# Substitutions in a minibinder for a SET domain methyltransferase

The target is a SET domain-containing protein-lysine N-methyltransferase from a Leptospiraceae bacterium.

Target sequence: MKFDSEFLSKVQSESYVSPSVERRDTPGKGVGLFAVKSIKKNEIVSISGGIVLPTHTWETIKEGFGDYAYSIHDDFLIVPINPGDPSDDWRMNHCCEPNCGVKGQIIFVALRDIEIGEELTFDYAMTESDPGYGMTLYCDKPTCRKRFSGDDWKNESIQKKYEGYFSSYIQEKINSIK

Starting binder: SEEARKKVEEIVKYFKKLAELQGGELDIPIVKEAFRKLLLVNVMAAFRVRKSDPEYEDVKKLADEILDRLV

Modelled complex:
């Protein structure tokens, strides 16, 4: 599929976002996704809508989509239709102590019970496996590992912590090295 | 046409892989509907068709046919 951001901005997208969550802009902290009702373990929080693009196009598109792309396979990533104002499902932030995980490739679920007022977060290790990816992490947890690497899924402690909540393509990789 | 056929083959190739990786969750109605919508928007993008275009119903039928082959 050929990338054309001008046309794509005019195509409608229909992500599912649970009515139990809302986007919140916290001064000094940025935008996040927050629980406005209790959410049970494994309850669906969001299902991504967007455009599936070949991973090799990343260098061409990254300035337009930077914060809002994620991998769904070694060969494919997903991006929002409107990167300038993406729907709420794209507002979930990283945390090294997350409360959400992935089922399949595009479904985000609670990985434990979530109380009203909690920010919804996931760990980038659940979706990203490119060894060339690295970034500094600033989550405000004592267990923050400070650095994300596309190799993090290989860590046995992380594998156990997020068992059942990795994107399926990463779970296949985990299975292949055991 | 030949170009349309190639676009369909490419979409089927990668959405088949995504459906396989999604697995049993596709039996859940809200998940299947979301996957259908994801597929539809990607077919619309590939053929450059919007909901307001006269071709929209053809593209919708095509997306539904592709989905039936994947599940």
């Amino acid at each position: 599929m050929k990338f054309d951001s001008e046309f794509l901005s005019k195509v409608q997208s229909e992500s599912y976002v649970s009515p139990s969550v809302e986007r919140r802009d916290t001064p000094g902290k940025g935008v996040g996704l927050f629980a406005v009702k209790s959410i049970k373990k494994n309850e669906i929080v969001s299902i991504s809508g967007g455009i599936v693009l070949p991973t090799h196009t990343w260098e061409t598109i990254k300035e337009g989509f930077g914060d809002y792309a994620y991998s769904i396979h070694d060969d494919f990533l997903i991006v929002p239709i409107n990167p300038g104002d993406p729907s709420d499902d794209w507002r979930m932030n990283h945390c090294c102590e997350p409360n959400c995980g992935v089922k399949g490739q595009i479904i985000f679920v609670a990985l434990r019970d979530i109380e009203i007022g909690e920010e919804l977060t996931f760990d980038y290790a659940m979706t990203e496996s490119d060894p060339g990816y690295g970034m500094t992490l600033y989550c405000d947890k004592p267990t923050c590992r400070k650095r994300f690497s596309g190799d993090d899924w290989k860590n046995e402690s992380i594998q156990k912590k997020y068992e059942g909540y990795f994107s399926s393509y990463i779970q296949e990789k985990i299975n292949s090295i055991k | 046409s030949e170009e349309a056929r190639k676009k369909v083959e490419e979409i089927v190739k990668y959405f088949k892989k995504l459906a396989e990786l999604q697995g049993g969750e596709l039996d859940i109605p809200i998940v299947k509907e979301a996957f259908r919508k994801l597929l539809l928007v990607n077919v619309m993008a590939a053929f450059r068709v919007r909901k307001s275009d006269p071709e929209y119903e053809d593209v919708k039928k095509l997306a539904d046919e592709i989905l039936d082959r994947l599940v």

All structures and outcomes here are computed rather than measured, and real binding may differ.

## Round 1: V31Y

V31Y was predicted to be helpful. Val31, in the binder's second helix, had only grazed the target's Ile107, whereas tyrosine packed against both Ile107 and Lys103. The longer aromatic side chain probably covered surface that valine could not reach. This design became the parent.

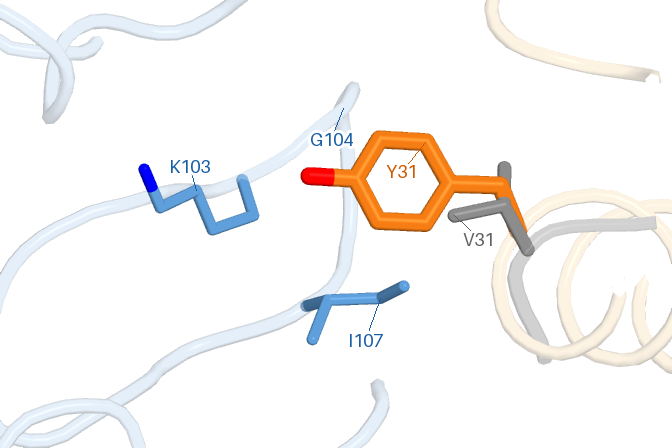
V31Y near the target's Lys103, Gly104 and Ile107, with the old side chain gray, the new one orange and target residues blue. Throughout, dashed lines are the polar contacts of just the one model drawn; the text goes by what most predictions agree on, which may be fewer bonds.

## Round 2: L38F

With L38F, the modelled interface deteriorated sharply. Phenylalanine kept the leucine's contacts with the target's Val52 and Ile106 and added Ile72 and Ile78, but binder residues 22, 37 and 41 lost contacts. The rigid ring may have been too bulky for this hydrophobic site.

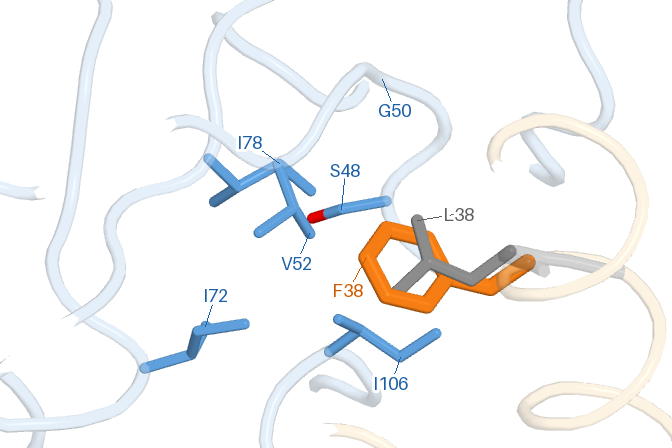
L38F among the target's Val52, Ile72, Ile78 and Ile106.

## Round 3: A45G and R50Y

Together, A45G and R50Y were predicted to be very harmful. Ala45 had lightly brushed the target's Phe7, Leu8 and Ile51, and Arg50 had rested against its Lys10. The variant could not be placed reliably on the target, so no new contacts explain the result.

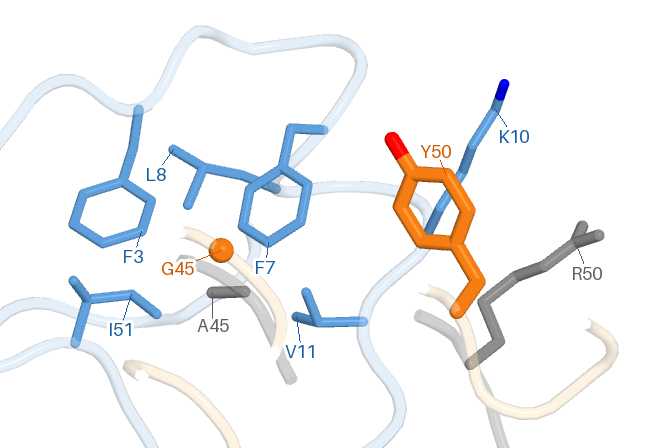
A45G and R50Y with the target's Phe7, Leu8, Lys10 and Ile51.

## Round 4: Y14R and Y31V

Combining Y14R with Y31V left the modelled interaction about as strong. Arginine kept the tyrosine's packing on the target's Pro54 and Phe76 and added a hydrogen bond to its Val52 backbone, while Val31 gave up the target's Lys103. A gain may have offset a loss. The parent stayed.

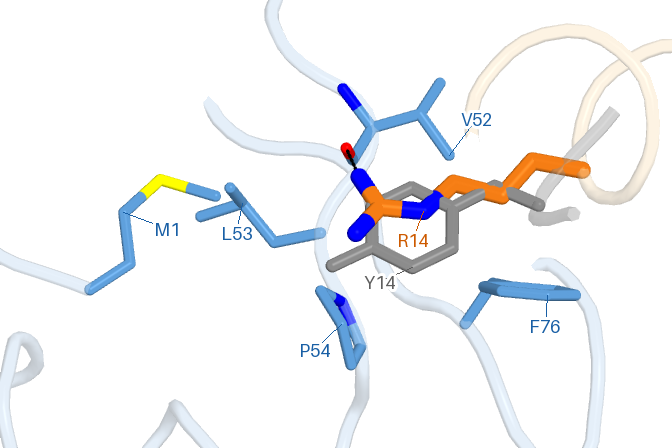
Y14R beside the target's Val52, Pro54 and Phe76.

## Round 5: K17Y

K17Y was predicted to diminish binding. Lys17, in the first helix, had formed a salt bridge with the target's Asp75. Tyrosine still touched the target's Phe76 and hydrogen-bonded to its His73, but that apparently did not make up for losing a positive charge near an aspartate.

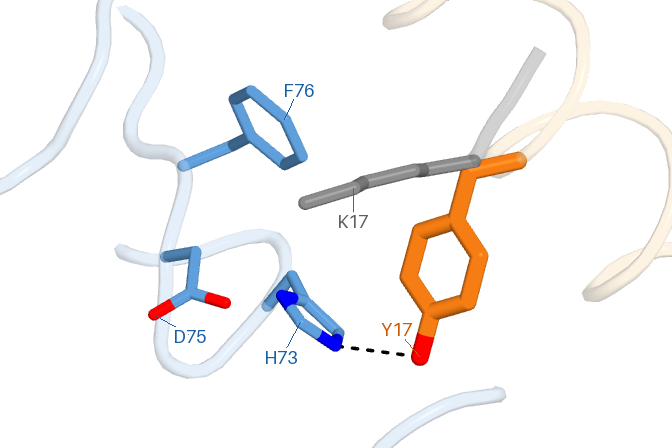
K17Y with the target's His73, Asp75 and Phe76.

## Round 6: Q22M and I30V

The modelled interface improved with Q22M and I30V. Gln22 had hydrogen-bonded to the target's Gln105, while methionine lay against its Gly104, and Val30 kept the contact with its Ile44. The binder's Leu21 and Glu25 gained hydrogen bonds to the target's Ser168 and Gly104, although Lys17 lost its salt bridge. Both substitutions were carried into the new parent.

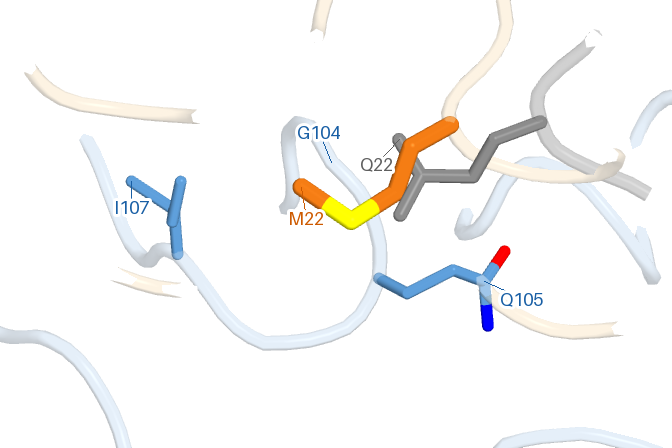
Q22M near the target's Gly104, Gln105 and Ile107.

## Round 7: R50L

R50L made the modelled interaction much weaker. Arg50, in a binder loop, had packed on the target's Phe7 and Lys10, but leucine found no lasting contact. The neighboring Lys51 also lost its salt bridge to the target's Glu14. Arginine's reach may help hold this loop in place.

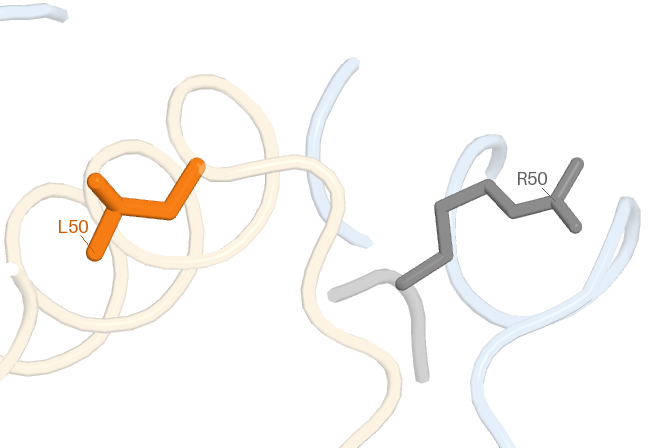
R50L, with no target residue close enough to be drawn.

## Round 8: M22N

M22N was predicted to be harmful. Asparagine traded packing on the target's Gly104 for a hydrogen bond to its Gln105, much like the original glutamine, and the binder's Leu21 lost its bond to the target's Ser168. A flexible, nonpolar side chain seems to suit this spot better than an amide.

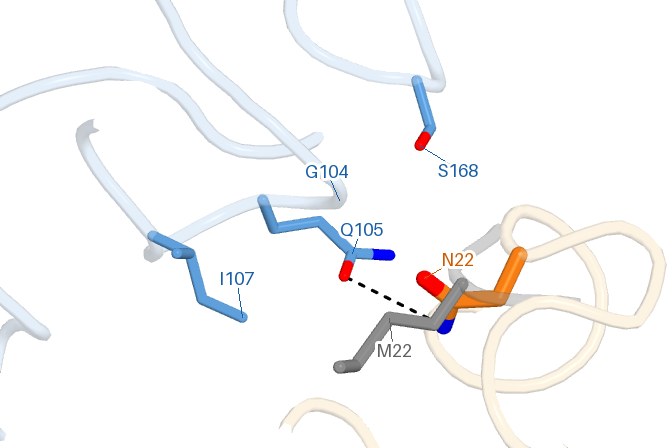
M22N with the target's Gly104, Gln105 and Ser168.

## Round 9: R48K and R50L

Pairing R48K with R50L was predicted to diminish binding greatly. Lys48 preserved the arginine's salt bridge to the target's Asp4 and its packing on Phe7, and also touched the target's Phe3. Leu50 again made no stable contact, and its effect in round 7 could account for this loss.

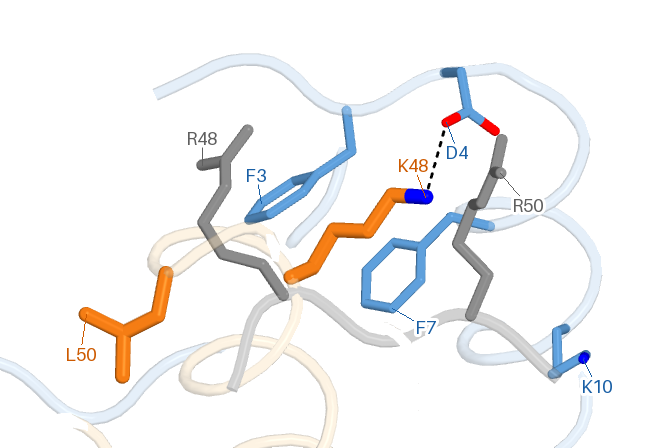
R48K and R50L with the target's Phe3, Asp4, Phe7 and Lys10.

## Round 10: V30I and R48K

V30I with R48K was predicted to be harmless. Ile30 reached the target's Ile47 as well as Ile44, and Lys48 retained the contacts with its Asp4 and Phe7. Either positive side chain appeared to serve at position 48, but the parent was kept.

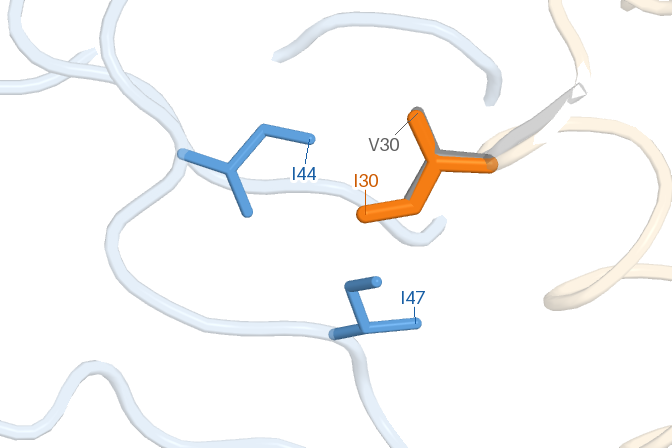
V30I beside the target's Ile44 and Ile47.

## Round 11: L38F and M44Q

Under L38F and M44Q, the modelled interface deteriorated badly. Phe38 picked up the target's Val52 and Ile72 but left its Gly49 and Gly50. Gln44 packed on the target's Val11, which methionine had scarcely touched. As in round 2, the ring was the likely problem, though a cost from glutamine cannot be excluded.

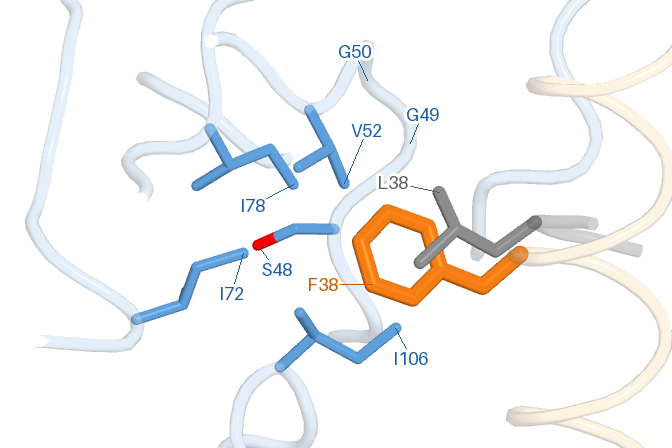
L38F with the target's Gly49, Gly50, Val52, Ile72, Ile78 and Ile106.

## Round 12: V30I

On its own, V30I made no appreciable difference to predicted binding, and the parent stayed. Isoleucine again added the target's Ile47 to the contact with Ile44. Since undoing I30V cost nothing evident, the gain in round 6 probably came from Q22M.

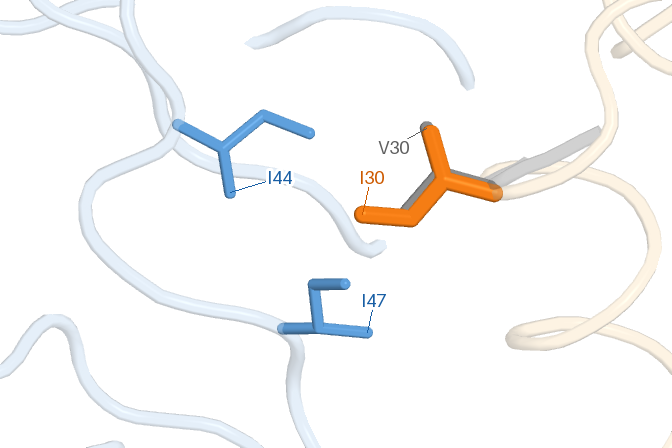
V30I next to the target's Ile44 and Ile47.

## Round 13: V41L

The modelled interaction held steady with V41L. Leucine kept the valine's packing on the target's Glu14 and Ile81 and extended to its Gly49 and Gly50. The binder's Lys37 and Arg50 lost contacts, however, perhaps cancelling any benefit. The substitution was not kept.

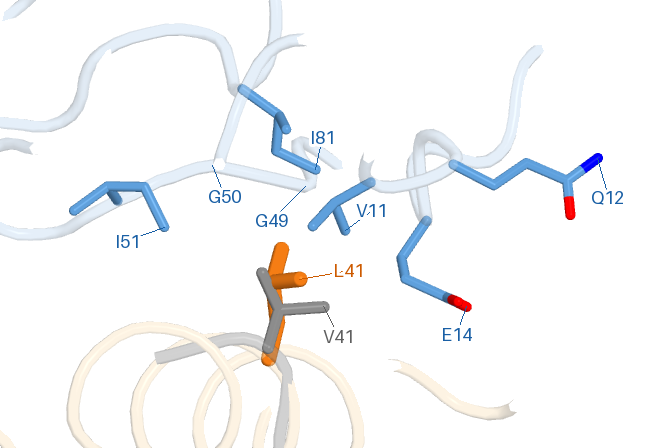
V41L among the target's Glu14, Gly49, Gly50 and Ile81.

## Round 14: V30W and R48Q

V30W and R48Q together made the modelled interaction far weaker. Tryptophan touched the target's Ile44 and Ile47, while the binder's Met22 and Tyr31 came away from the target's Gly104. Gln48 stayed on the target's Phe7 but lost the salt bridge to Asp4. Added bulk, lost charge or both could be responsible.

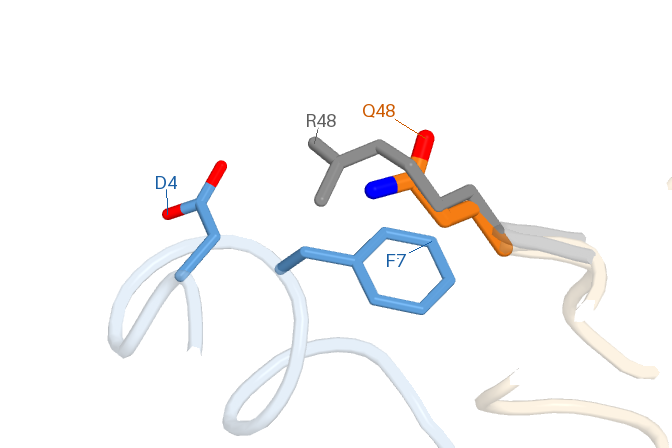
R48Q near the target's Asp4 and Phe7.

## Round 15: Y14F and F15H

Y14F plus F15H was predicted to be strongly harmful. Phe14 kept the tyrosine's contacts with the target's Val52, Pro54 and Phe76, whereas His15 lost its hold on Val52. The binder's Leu21 and Glu25 lost their hydrogen bonds too. The more polar histidine is the likelier cause, although neither substitution was tried alone.

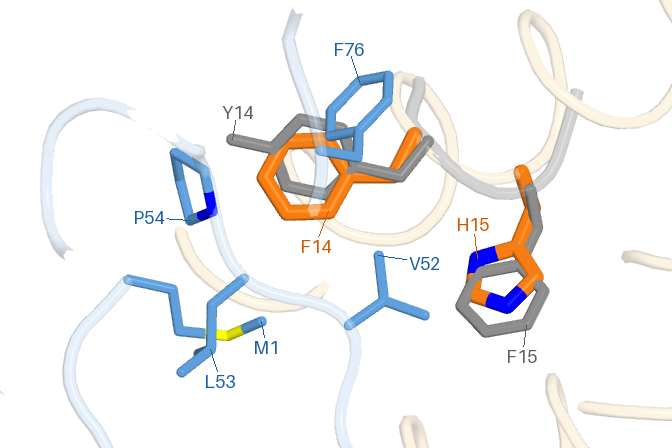
Y14F and F15H with the target's Val52, Pro54 and Phe76.

## Round 16: E25A and V41I

Predicted binding fell with E25A and V41I. Alanine could not replace the glutamate's hydrogen bond to the target's Gly104 backbone, and the binder's Met22 and Tyr31 also left that glycine. Ile41 matched valine's contacts with the target's Glu14 and Ile81, which points tentatively to E25A.

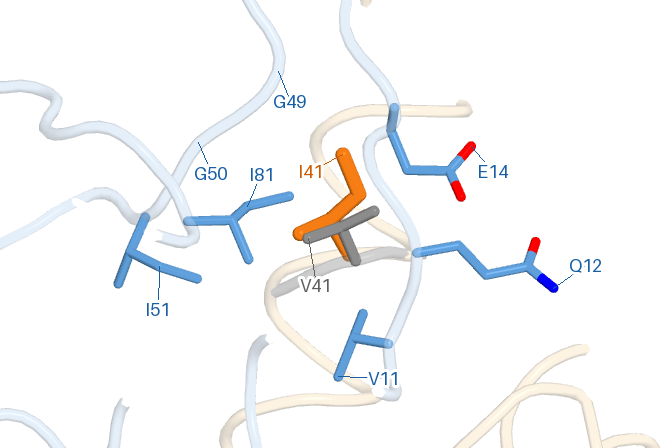
V41I beside the target's Glu14 and Ile81.

## Round 17: L21H and V49A

The modelled interface deteriorated markedly with L21H and V49A. Histidine hydrogen-bonded to the target's His73 and Glu172 and stayed on its Tyr169, but lost the leucine's contacts with its Gln105 and Ser168. Ala49 lost valine's faint touch on the target's Phe7. The new polar bonds may have been poor replacements for nonpolar packing, but the two effects cannot be separated.

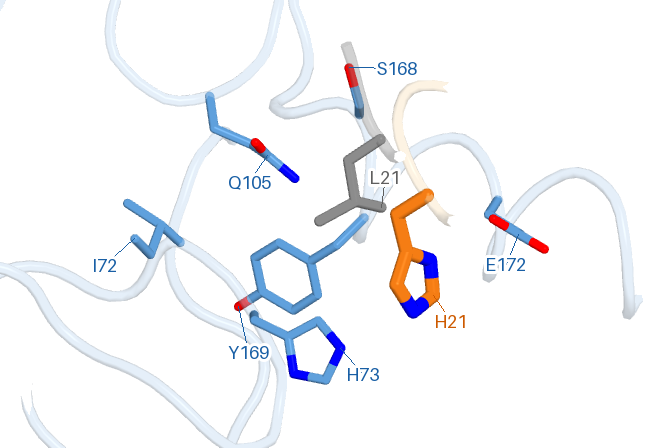
L21H among the target's His73, Gln105, Ser168, Tyr169 and Glu172.

## What this target wants from a binder

The best design came from round 6 and carried Q22M, I30V and V31Y. Its interface was confidently modelled, and it was predicted to bind far better than the start.

Final binder: SEEARKKVEEIVKYFKKLAELMGGELDIPVYKEAFRKLLLVNVMAAFRVRKSDPEYEDVKKLADEILDRLV

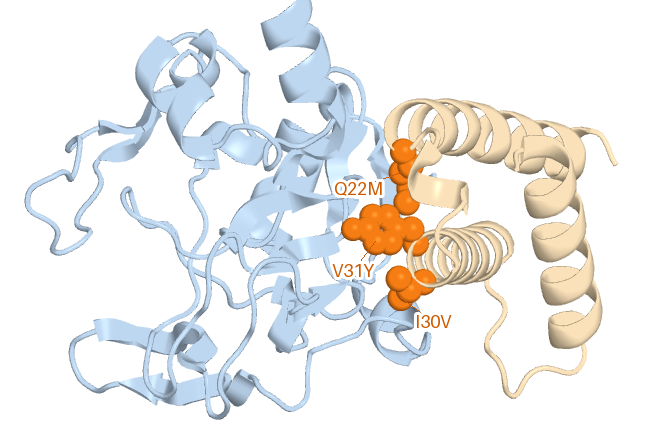
The final complex, with the target pale blue, the binder pale orange and the changed side chains as orange spheres.

Along the first helix, the predictions favor nonpolar packing: binder Phe15 on the target's Val52, Leu21 by its His73 and Tyr169, and Met22 on its Gly104. The binder's Glu25 bonds to that glycine's backbone. Binder Tyr14 covers the target's Pro54 and Phe76, where arginine may also serve, and lysine is preferred to tyrosine at position 17.

On the second helix, they favor tyrosine at 31, against the target's Lys103 and Ile107, and leucine at 38, by its Ile78 and Ile106. Valine or isoleucine suits position 30, and valine or leucine suits 41. The binder's Asn42, never varied, bonds to the target's backbone at Gly50 and Val52.

In the following loop, they favor a positive charge at 48 for the target's Asp4 and arginine at 50 against its Phe7 and Lys10, with binder Lys51 pairing with the target's Glu14.

The clearest things to avoid are phenylalanine at 38, leucine at 50 and asparagine at 22. Histidine at 15 or 21, tryptophan at 30, alanine at 25 and glutamine at 48 are also suspect, but were seen only in paired substitutions.